Designing a Nanobody Against a Bacterial DinB-like Protein

A tyrosine sits in a loop of the target, a bacterial DinB-like domain-containing protein, offering an aromatic ring to pack against and a backbone to hydrogen-bond with. Neighboring loops and helices complete the site. Every structure and binding outcome described here is predicted by computation, not measured.

Target sequence: MDTFQDLLADGFSRVEEGVGAVLDGMSPEQLRWRPDDEANPVGWLLWHLLRQQDAQLAQLSGEDQAWDQGWSERLDLPYPPDAMGYGQDPEEVGRFELSDPDLLVGYAGAVHELTRRLVAGLDAQEMERVLDDSFDPPVTVGVRVFSVLEDAIKHLGQAEYVKGLAQRA

Starting nanobody: EVQLVESGGGVVQPGGSLRLSCAASGSITSLNVVAWYRQAPGKQRELVALIAPYGSPFSADSVKGRFTISRVNAKDTVYLQMNSLRPEDTALYYCYMEKQEILRDLDYWGQGTLVTVSS

Predicted starting complex, target first:
Amino acid sequence: MDTFQDLLADGFSRVEEGVGAVLDGMSPEQLRWRPDDEANPVGWLLWHLLRQQDAQLAQLSGEDQAWDQGWSERLDLPYPPDAMGYGQDPEEVGRFELSDPDLLVGYAGAVHELTRRLVAGLDAQEMERVLDDSFDPPVTVGVRVFSVLEDAIKHLGQAEYVKGLAQRA
Amino acid sequence: EVQLVESGGGVVQPGGSLRLSCAASGSITSLNVVAWYRQAPGKQRELVALIAPYGSPFSADSVKGRFTISRVNAKDTVYLQMNSLRPEDTALYYCYMEKQEILRDLDYWGQGTLVTVSS
């Protein structure tokens, strides 16, 4: 079971590293760039994945979200403070604005520290504990944490793709 | 295309309970985000409760401990159990589902079901 902890830790470290790599050299204008008026821009995708990771893992550990410990105010996005990106229409997505991309790097670091603490505490028995029987199959702690990693990697890949499109435009 | 049809709204007294149902025309899987939103007159639409892919149920602070979202994928149905209802819960309640796509998320909304909590 130390192997599963190591794989999860490695996976989340790749998410933080990947967020930094995407943001490297990007301007605020590039963070907002969209292939069309229906698409999610890089800045939104990174914010969304970090918000999802923050909220889901903080809830699992019982900690407050990093978002609620100053990062909401620092990023000062044009959204309600509790927004996570879910349910936003293309016009709302298009309002994404962040003047300093390094704020996303900082937020990623804070979310990663929360993530490291959670993963370090996961033993084999805790990973197998059933959280939610409403799913088929039921969701265990391990499945939930892996699903958070999976969602983060998917959105990171989307951000990498959109960055590539923006650079070729 | 997914169509979402809500039911279960109505008029209740403060302290009462309602259970909202949302039937989807297509399959709901554990990879879909499902949620309930509400919109009171003169206010912006707000999240009430959500289940992310394989995620825990998440409820807004205003309804935490009173409302519970659940899903039954085999029935392609999402529920909202609403307990200890208050007048401020009066709103049009919308079922929401999201499918992730490469460039954007595809959002599906129901027509809404009205909940009125009156003293």

Residues are numbered sequentially along each chain, not by an antibody scheme. The tyrosine is target Tyr86. All mutations are in the nanobody, and each variant is compared with the working design, the best found so far.

Variant 1. Framework-adjacent Leu50, in CDR2, packs against target Tyr86. If we introduce phenylalanine in its place, the prediction is steady binding. The ring keeps that contact and reaches target Met84, but the nanobody's Ser56 stops packing on target Arg144. Gain and loss may cancel, and Leu50 stays.

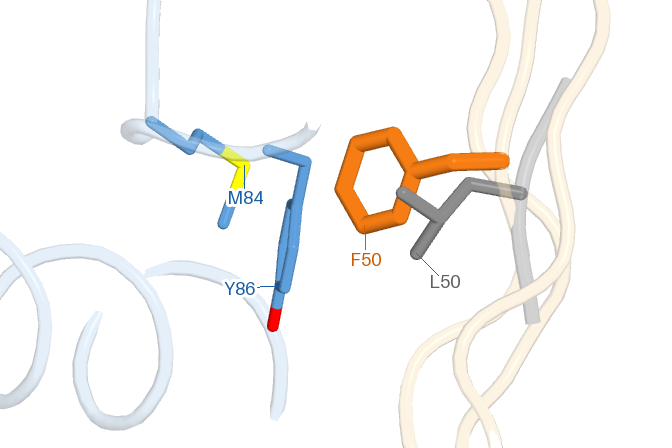
Phenylalanine in place of Leu50 near target Met84 and Tyr86, with the old side chain gray, the new one orange and target residues blue. Throughout, dashed lines are the polar contacts of just the one model drawn; the text goes by what most predictions agree on, which may be fewer bonds.

Variant 2. Arginine now stands in place of Leu50, beside the same target ring. The bottom line is poorer predicted binding. No reliable pose emerges, but a charge is plausibly unwelcome where both leucine and phenylalanine can pack.

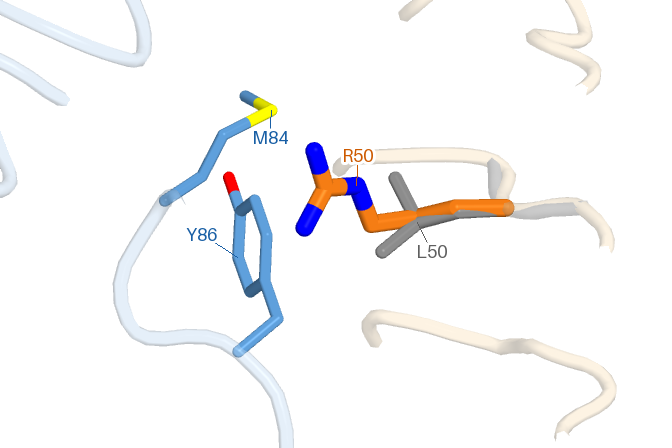
Arginine in place of Leu50, overlaid on the earlier pose, near target Met84 and Tyr86.

Variant 3. CDR2 receives arginine in place of Tyr54 and serine in place of Gly55. Both original backbones hydrogen-bond to target Arg144, and the tyrosine also lies against target Val143 and Ser147. The pair seems unfavorable to modelled binding. The binding mode is uncertain, and either charge repulsion from Arg144 or the loss of glycine's flexibility could be responsible.

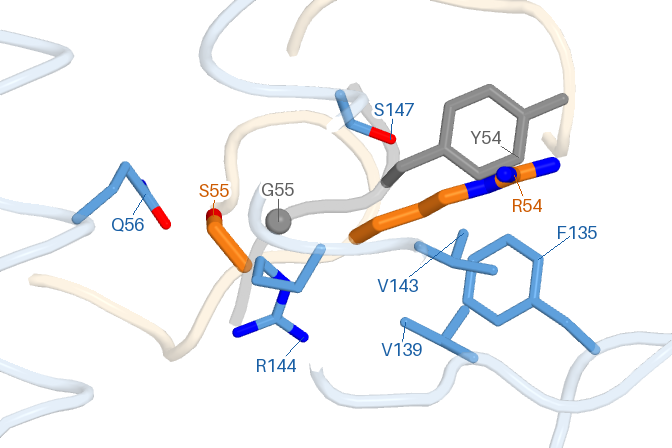
Arginine and serine in place of Tyr54 and Gly55, near target Val143, Arg144 and Ser147.

Variant 4. Aspartate goes in place of Ser56, which hydrogen-bonds to target Gln56 and Gln59 and touches target Arg144. Predicted affinity goes down. An acid beside arginine looks attractive, but no dependable structure supports a salt bridge. Stripping water from the carboxylate may cost too much.

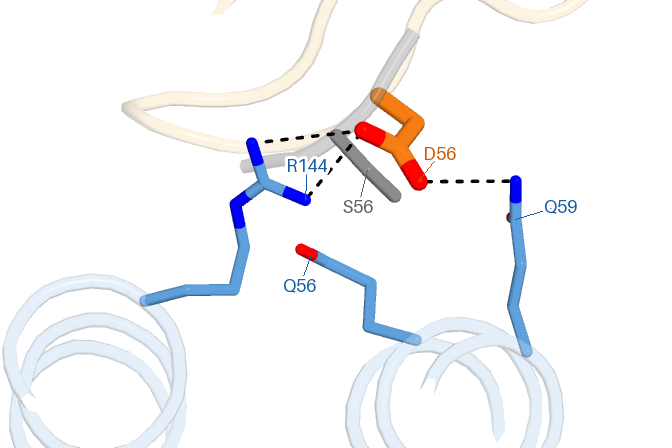
Aspartate in place of Ser56, near target Gln56, Gln59 and Arg144.

Variant 5. Aspartate is put in place of Tyr54, whose ring rests on the target helix bearing Val143 and Ser147. Against the working design, it is predicted to bind more weakly. Its placement is unresolved, though a short, charged side chain probably cannot cover the surface that a ring does.

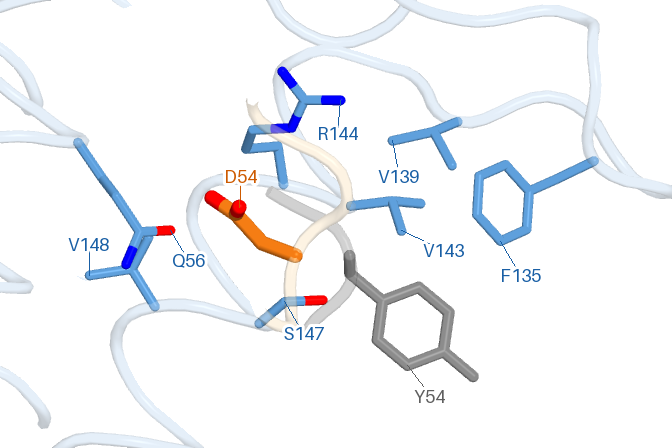
Aspartate in place of Tyr54, near target Val143, Arg144 and Ser147.

Variant 6. In CDR3, valine goes in place of Ile102, which packs on target Tyr161, and arginine in place of Asp107, which grazes target Gly87 and Gln88. With both introduced, we expect tighter binding. Valine only brushes target Gln158, but the long arginine packs on Gln88 and hydrogen-bonds to its backbone. The nanobody's Glu98 and Asp105 gain hydrogen bonds to target Gly87 and Asn40, respectively, while CDR2 loses some contact. Arginine is the likelier contributor, though it is not tested alone. Both mutations enter the working design.

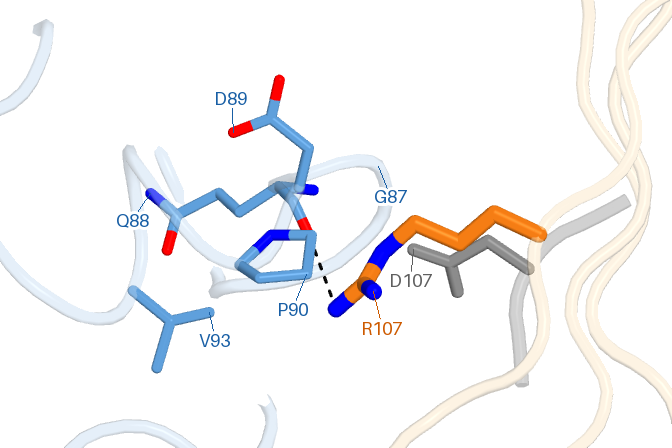
Arginine in place of Asp107, near target Gly87, Gln88, Asp89 and Pro90.

Variant 7. Histidine goes in place of Leu50, glutamate in place of Ser56 and glycine in place of Leu103. The originals respectively pack on target Tyr86, hydrogen-bond to target Gln56, Gln59 and Arg144, and pair backbone to backbone with target Asn40. The net result is much poorer predicted binding, with no trustworthy pose. The acid at 56 recalls variant 4, but all three contact regions are disturbed at once.

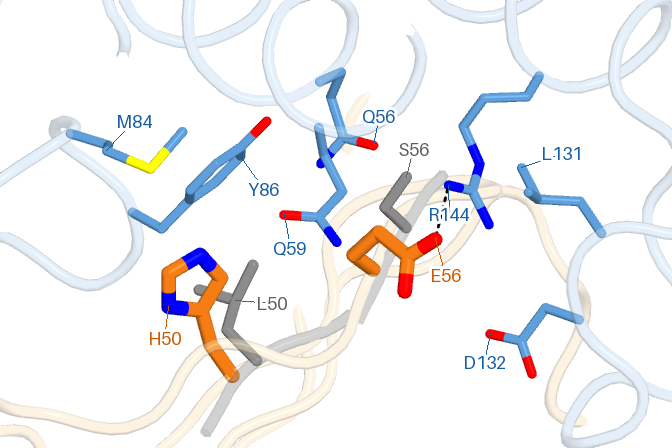
Glutamate in place of Ser56 and histidine in place of Leu50, near target Gln56, Gln59, Tyr86 and Arg144.

Variant 8. Leucine goes in place of Val102, which grazes target Gln158, and histidine in place of Arg107, which holds target Gln88. The pair appears inconsequential for predicted binding. Leucine hardly reaches Gln158 either, while histidine keeps the bond to the Gln88 backbone and packs on target Gly87. That shared bond may explain the tolerance. Neither mutation is retained.

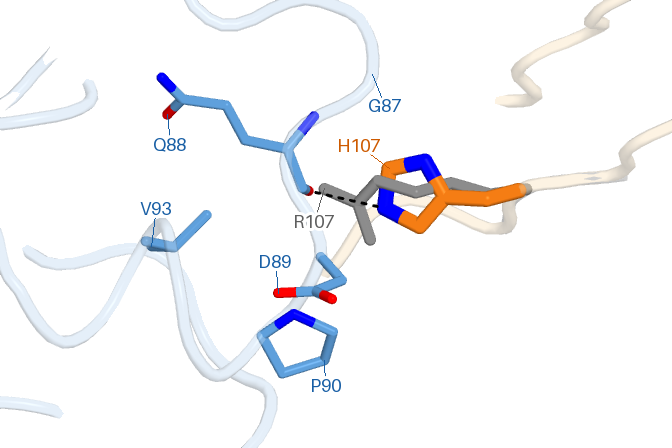
Histidine in place of Arg107, near target Gly87 and Gln88.

Variant 9. Alanine goes in place of CDR1's Ser30, which touches target Phe135, and isoleucine in place of Gly55, whose backbone bonds to target Arg144. Computed affinity falls steeply, and the complex cannot be modelled with confidence. A branched side chain may strain a loop shaped around glycine, although the alanine could also contribute.

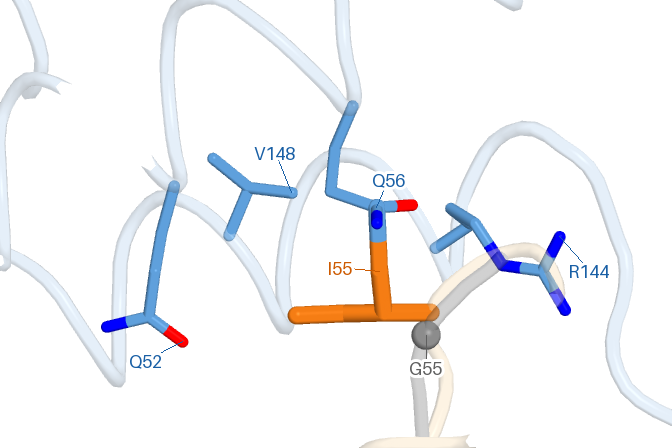
Isoleucine in place of Gly55, near target Gln56 and Arg144.

Variant 10. Alanine goes in place of Ser56, giving up the hydroxyl among target Gln56, Gln59 and Arg144, and leucine in place of Val102, near target Gln158. Relative to the working design, predicted binding is stronger. Alanine keeps the backbone bond to Gln56 and packs on Gln59, while leucine now reaches target Tyr161. The hydroxyl thus seems dispensable, though the credit cannot be divided. Both mutations are carried forward.

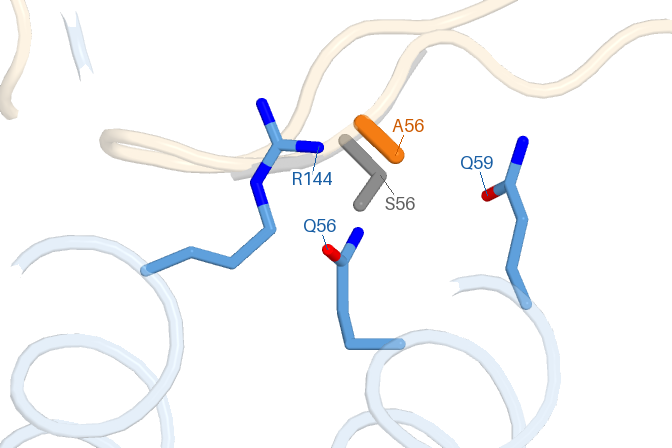
Alanine in place of Ser56, near target Gln56, Gln59 and Arg144.

Variant 11. CDR3's Asp105 hydrogen-bonds to target Asn40. If we put threonine in its place, modelled binding holds steady. Threonine makes an equivalent bond, suggesting that charge is unnecessary here, while the nanobody's Pro57 loses its backbone bond to target Gln59. The working design is unchanged.

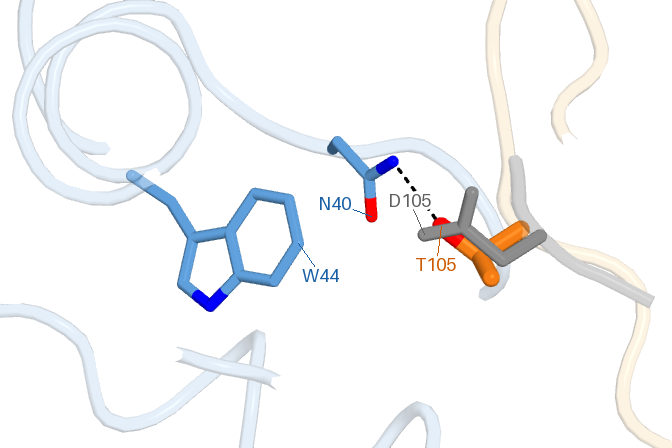
Threonine in place of Asp105, near target Asn40 and Trp44.

Variant 12. Tryptophan goes in place of Tyr54, which touches target Ser147 and bonds through its backbone to target Arg144. On balance, predicted binding is unaffected. The larger ring preserves both contacts and extends to target Phe135 and Val139. The contacts do not explain why this brings no benefit, and tyrosine stays.

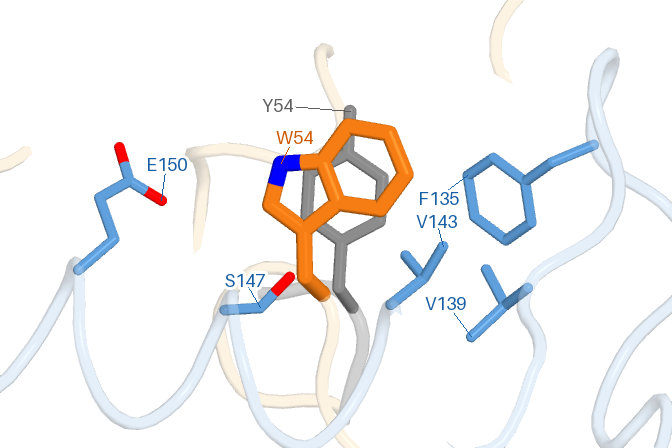
Tryptophan in place of Tyr54, near target Phe135, Val139 and Ser147.

Variant 13. Leucine goes in place of Ala52, lysine in place of Pro57 and tyrosine in place of Arg104. The alanine touches target Tyr86, the proline's backbone bonds to target Gln59, and the arginine forms a salt bridge with target Glu38. Together, the mutations seem favorable to predicted binding. Leucine spans Tyr86 and target Gln56, lysine keeps the backbone bond, and tyrosine only skims target Glu38, Ala39 and Asn40. Nearby, the nanobody's Ala56 trades its backbone bond for packing on target Gln56 and Arg144. Fuller CDR2 packing may outweigh the lost salt bridge. All three mutations are kept.

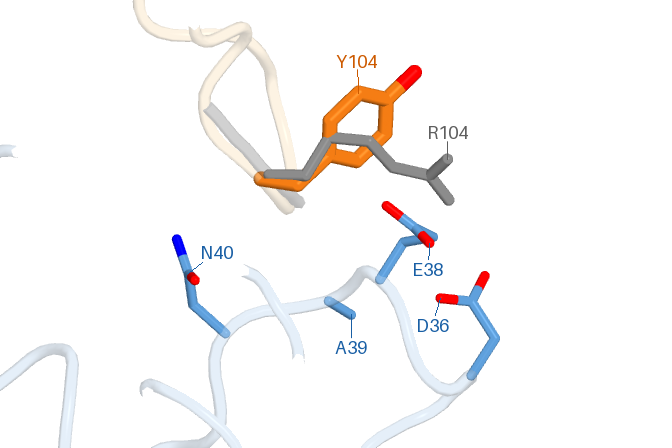
Tyrosine in place of Arg104, near target Asp36, Glu38, Ala39 and Asn40.

Variant 14. Arginine goes in place of Ser30, isoleucine in place of Gly55 and valine in place of Phe58. Serine touches target Phe135, glycine grazes it and Arg144, and phenylalanine lies against target Ala55, Gln56, Gln59 and Met84. Predicted affinity drops sharply. Isoleucine reaches target Asp132, Phe135 and Val139, but arginine and valine find no stable partners, and the nanobody's Tyr54 and Ala56 lose packing. The new contacts probably cannot repay these losses.

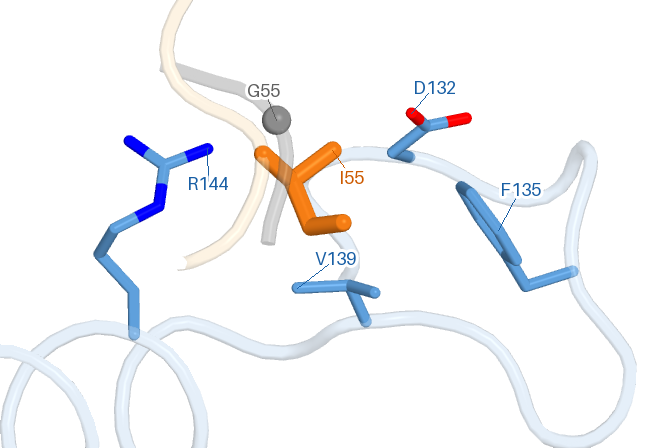
Isoleucine in place of Gly55, near target Asp132, Phe135, Val139 and Arg144.

Variant 15. Isoleucine goes in place of Phe58, with its broad contact from target Ala55 to Met84, and leucine in place of CDR3's Glu98, which bonds to the backbone of target Gly87. Compared with the working design, modelled binding is weaker. Isoleucine retains only Met84, and leucine packs on target Tyr86 but cannot replace the hydrogen bond. Either loss could matter.

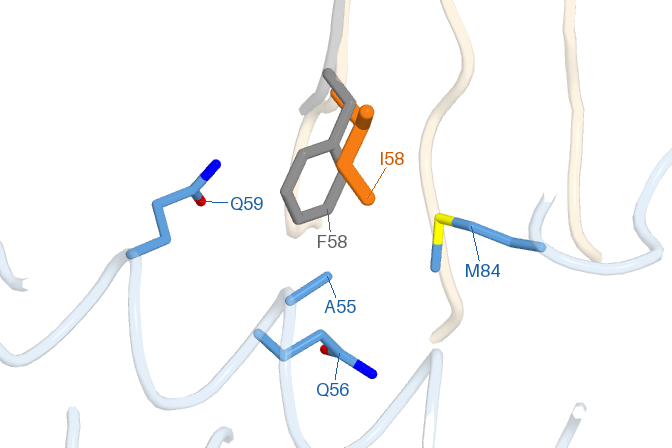
Isoleucine in place of Phe58, near target Ala55, Gln56, Gln59 and Met84.

Variant 16. In the current working design, Asp105 makes only glancing contact with target Asn40 and Trp44. If we introduce threonine in its place here, the prediction is tighter binding. Threonine hydrogen-bonds to Asn40, and neighboring Leu103 gains a bond to Asn40 and packing on target Val162, although the nanobody's Tyr96 loses its bond to target Gly87. In variant 11 the mutation merely exchanged one bond for another; here it restores one, which may explain the difference. Threonine is adopted.

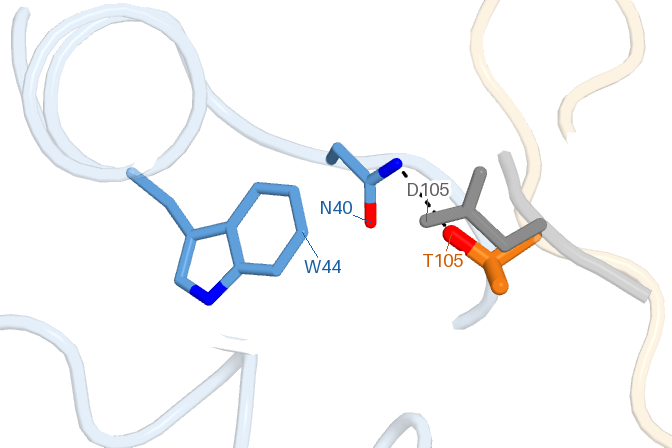
Threonine in place of Asp105, beside target Asn40 and Trp44.

Variant 17. CDR2 takes phenylalanine in place of Leu52, threonine in place of Pro53 and leucine in place of Ala56. The originals respectively pack on target Gln56 and Tyr86, skim target Ser147, and pack on target Gln56 and Arg144. The upshot is far poorer predicted binding. Yet the packing partners remain, leucine adds target Gln59, and threonine brushes target Phe135. The contacts do not explain the decline; crowding or the loss of proline's rigidity might.

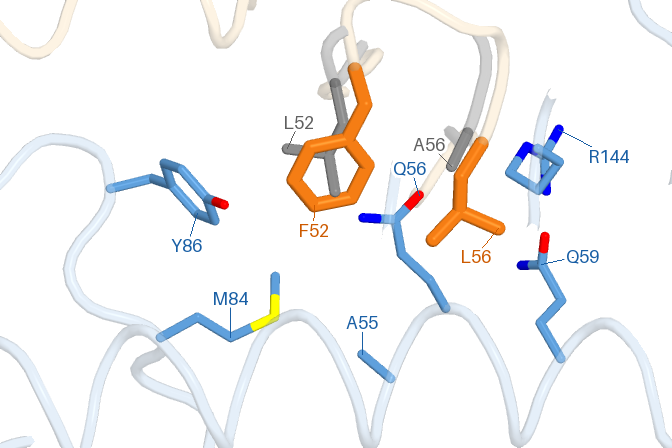
Leucine in place of Ala56 and phenylalanine in place of Leu52, near target Gln56, Gln59, Tyr86 and Arg144.

Variant 18. Methionine goes in place of CDR1's Val34, which has no lasting target contact, and tryptophan in place of Tyr54, which contacts target Val143, Arg144 and Ser147. The pair seems to make little difference to predicted binding. Methionine also stays off the interface, and tryptophan again adds target Phe135 and Val139. A tyrosine ring appears sufficient, and neither mutation is kept.

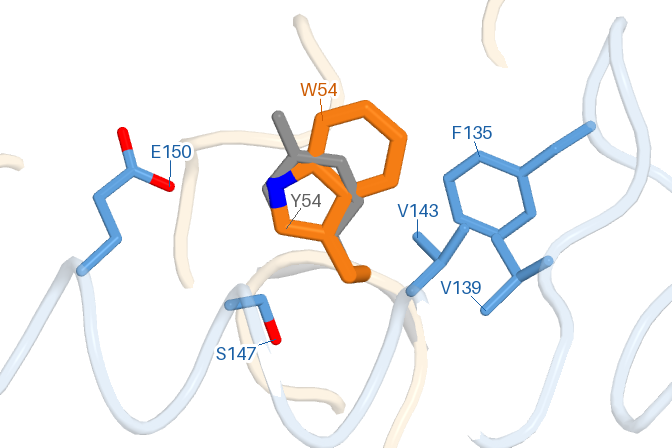
Tryptophan in place of Tyr54, near target Phe135, Val139, Val143 and Ser147.

The best design is variant 16, which has a confidently modelled interface and is predicted to bind far better than the starting nanobody. It carries the mutations Leu52, Ala56, Lys57, Leu102, Tyr104, Thr105 and Arg107.

Final nanobody: EVQLVESGGGVVQPGGSLRLSCAASGSITSLNVVAWYRQAPGKQRELVALILPYGAKFSADSVKGRFTISRVNAKDTVYLQMNSLRPEDTALYYCYMEKQELLYTLRYWGQGTLVTVSS

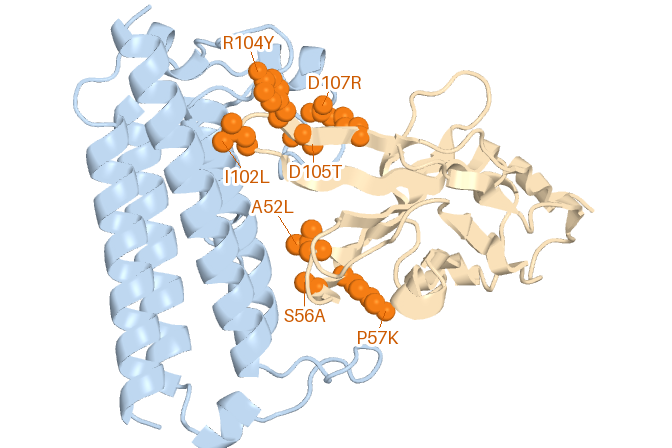
The final complex, with the target pale blue, the nanobody pale orange and side chains that differ from the start as orange spheres.

Around target Tyr86 and Gln56, the predictions favor nonpolar packing from the nanobody: leucine or phenylalanine at 50, leucine at 52, a small alanine at 56 and phenylalanine at 58. Against the target helix bearing Val143, Arg144 and Ser147, they favor an aromatic residue at 54 followed by glycine.

In CDR3, they favor hydrogen bonds to the target's loops, from Glu98 to Gly87, from arginine or histidine at 107 to Gln88, and from Thr105 and the Leu103 backbone to Asn40. Leu103 also packs on target Tyr161 and Val162. In the final model the nanobody's Tyr104 lies along target Asp36, Glu38 and Ala39, so a salt bridge there appears optional.

The predictions argue against charge at nanobody positions 50, 54 and 56. Less firmly, because these mutations come only in combinations, they also discourage replacing Gly55, shrinking Phe58 or enlarging Leu52 and Ala56 together.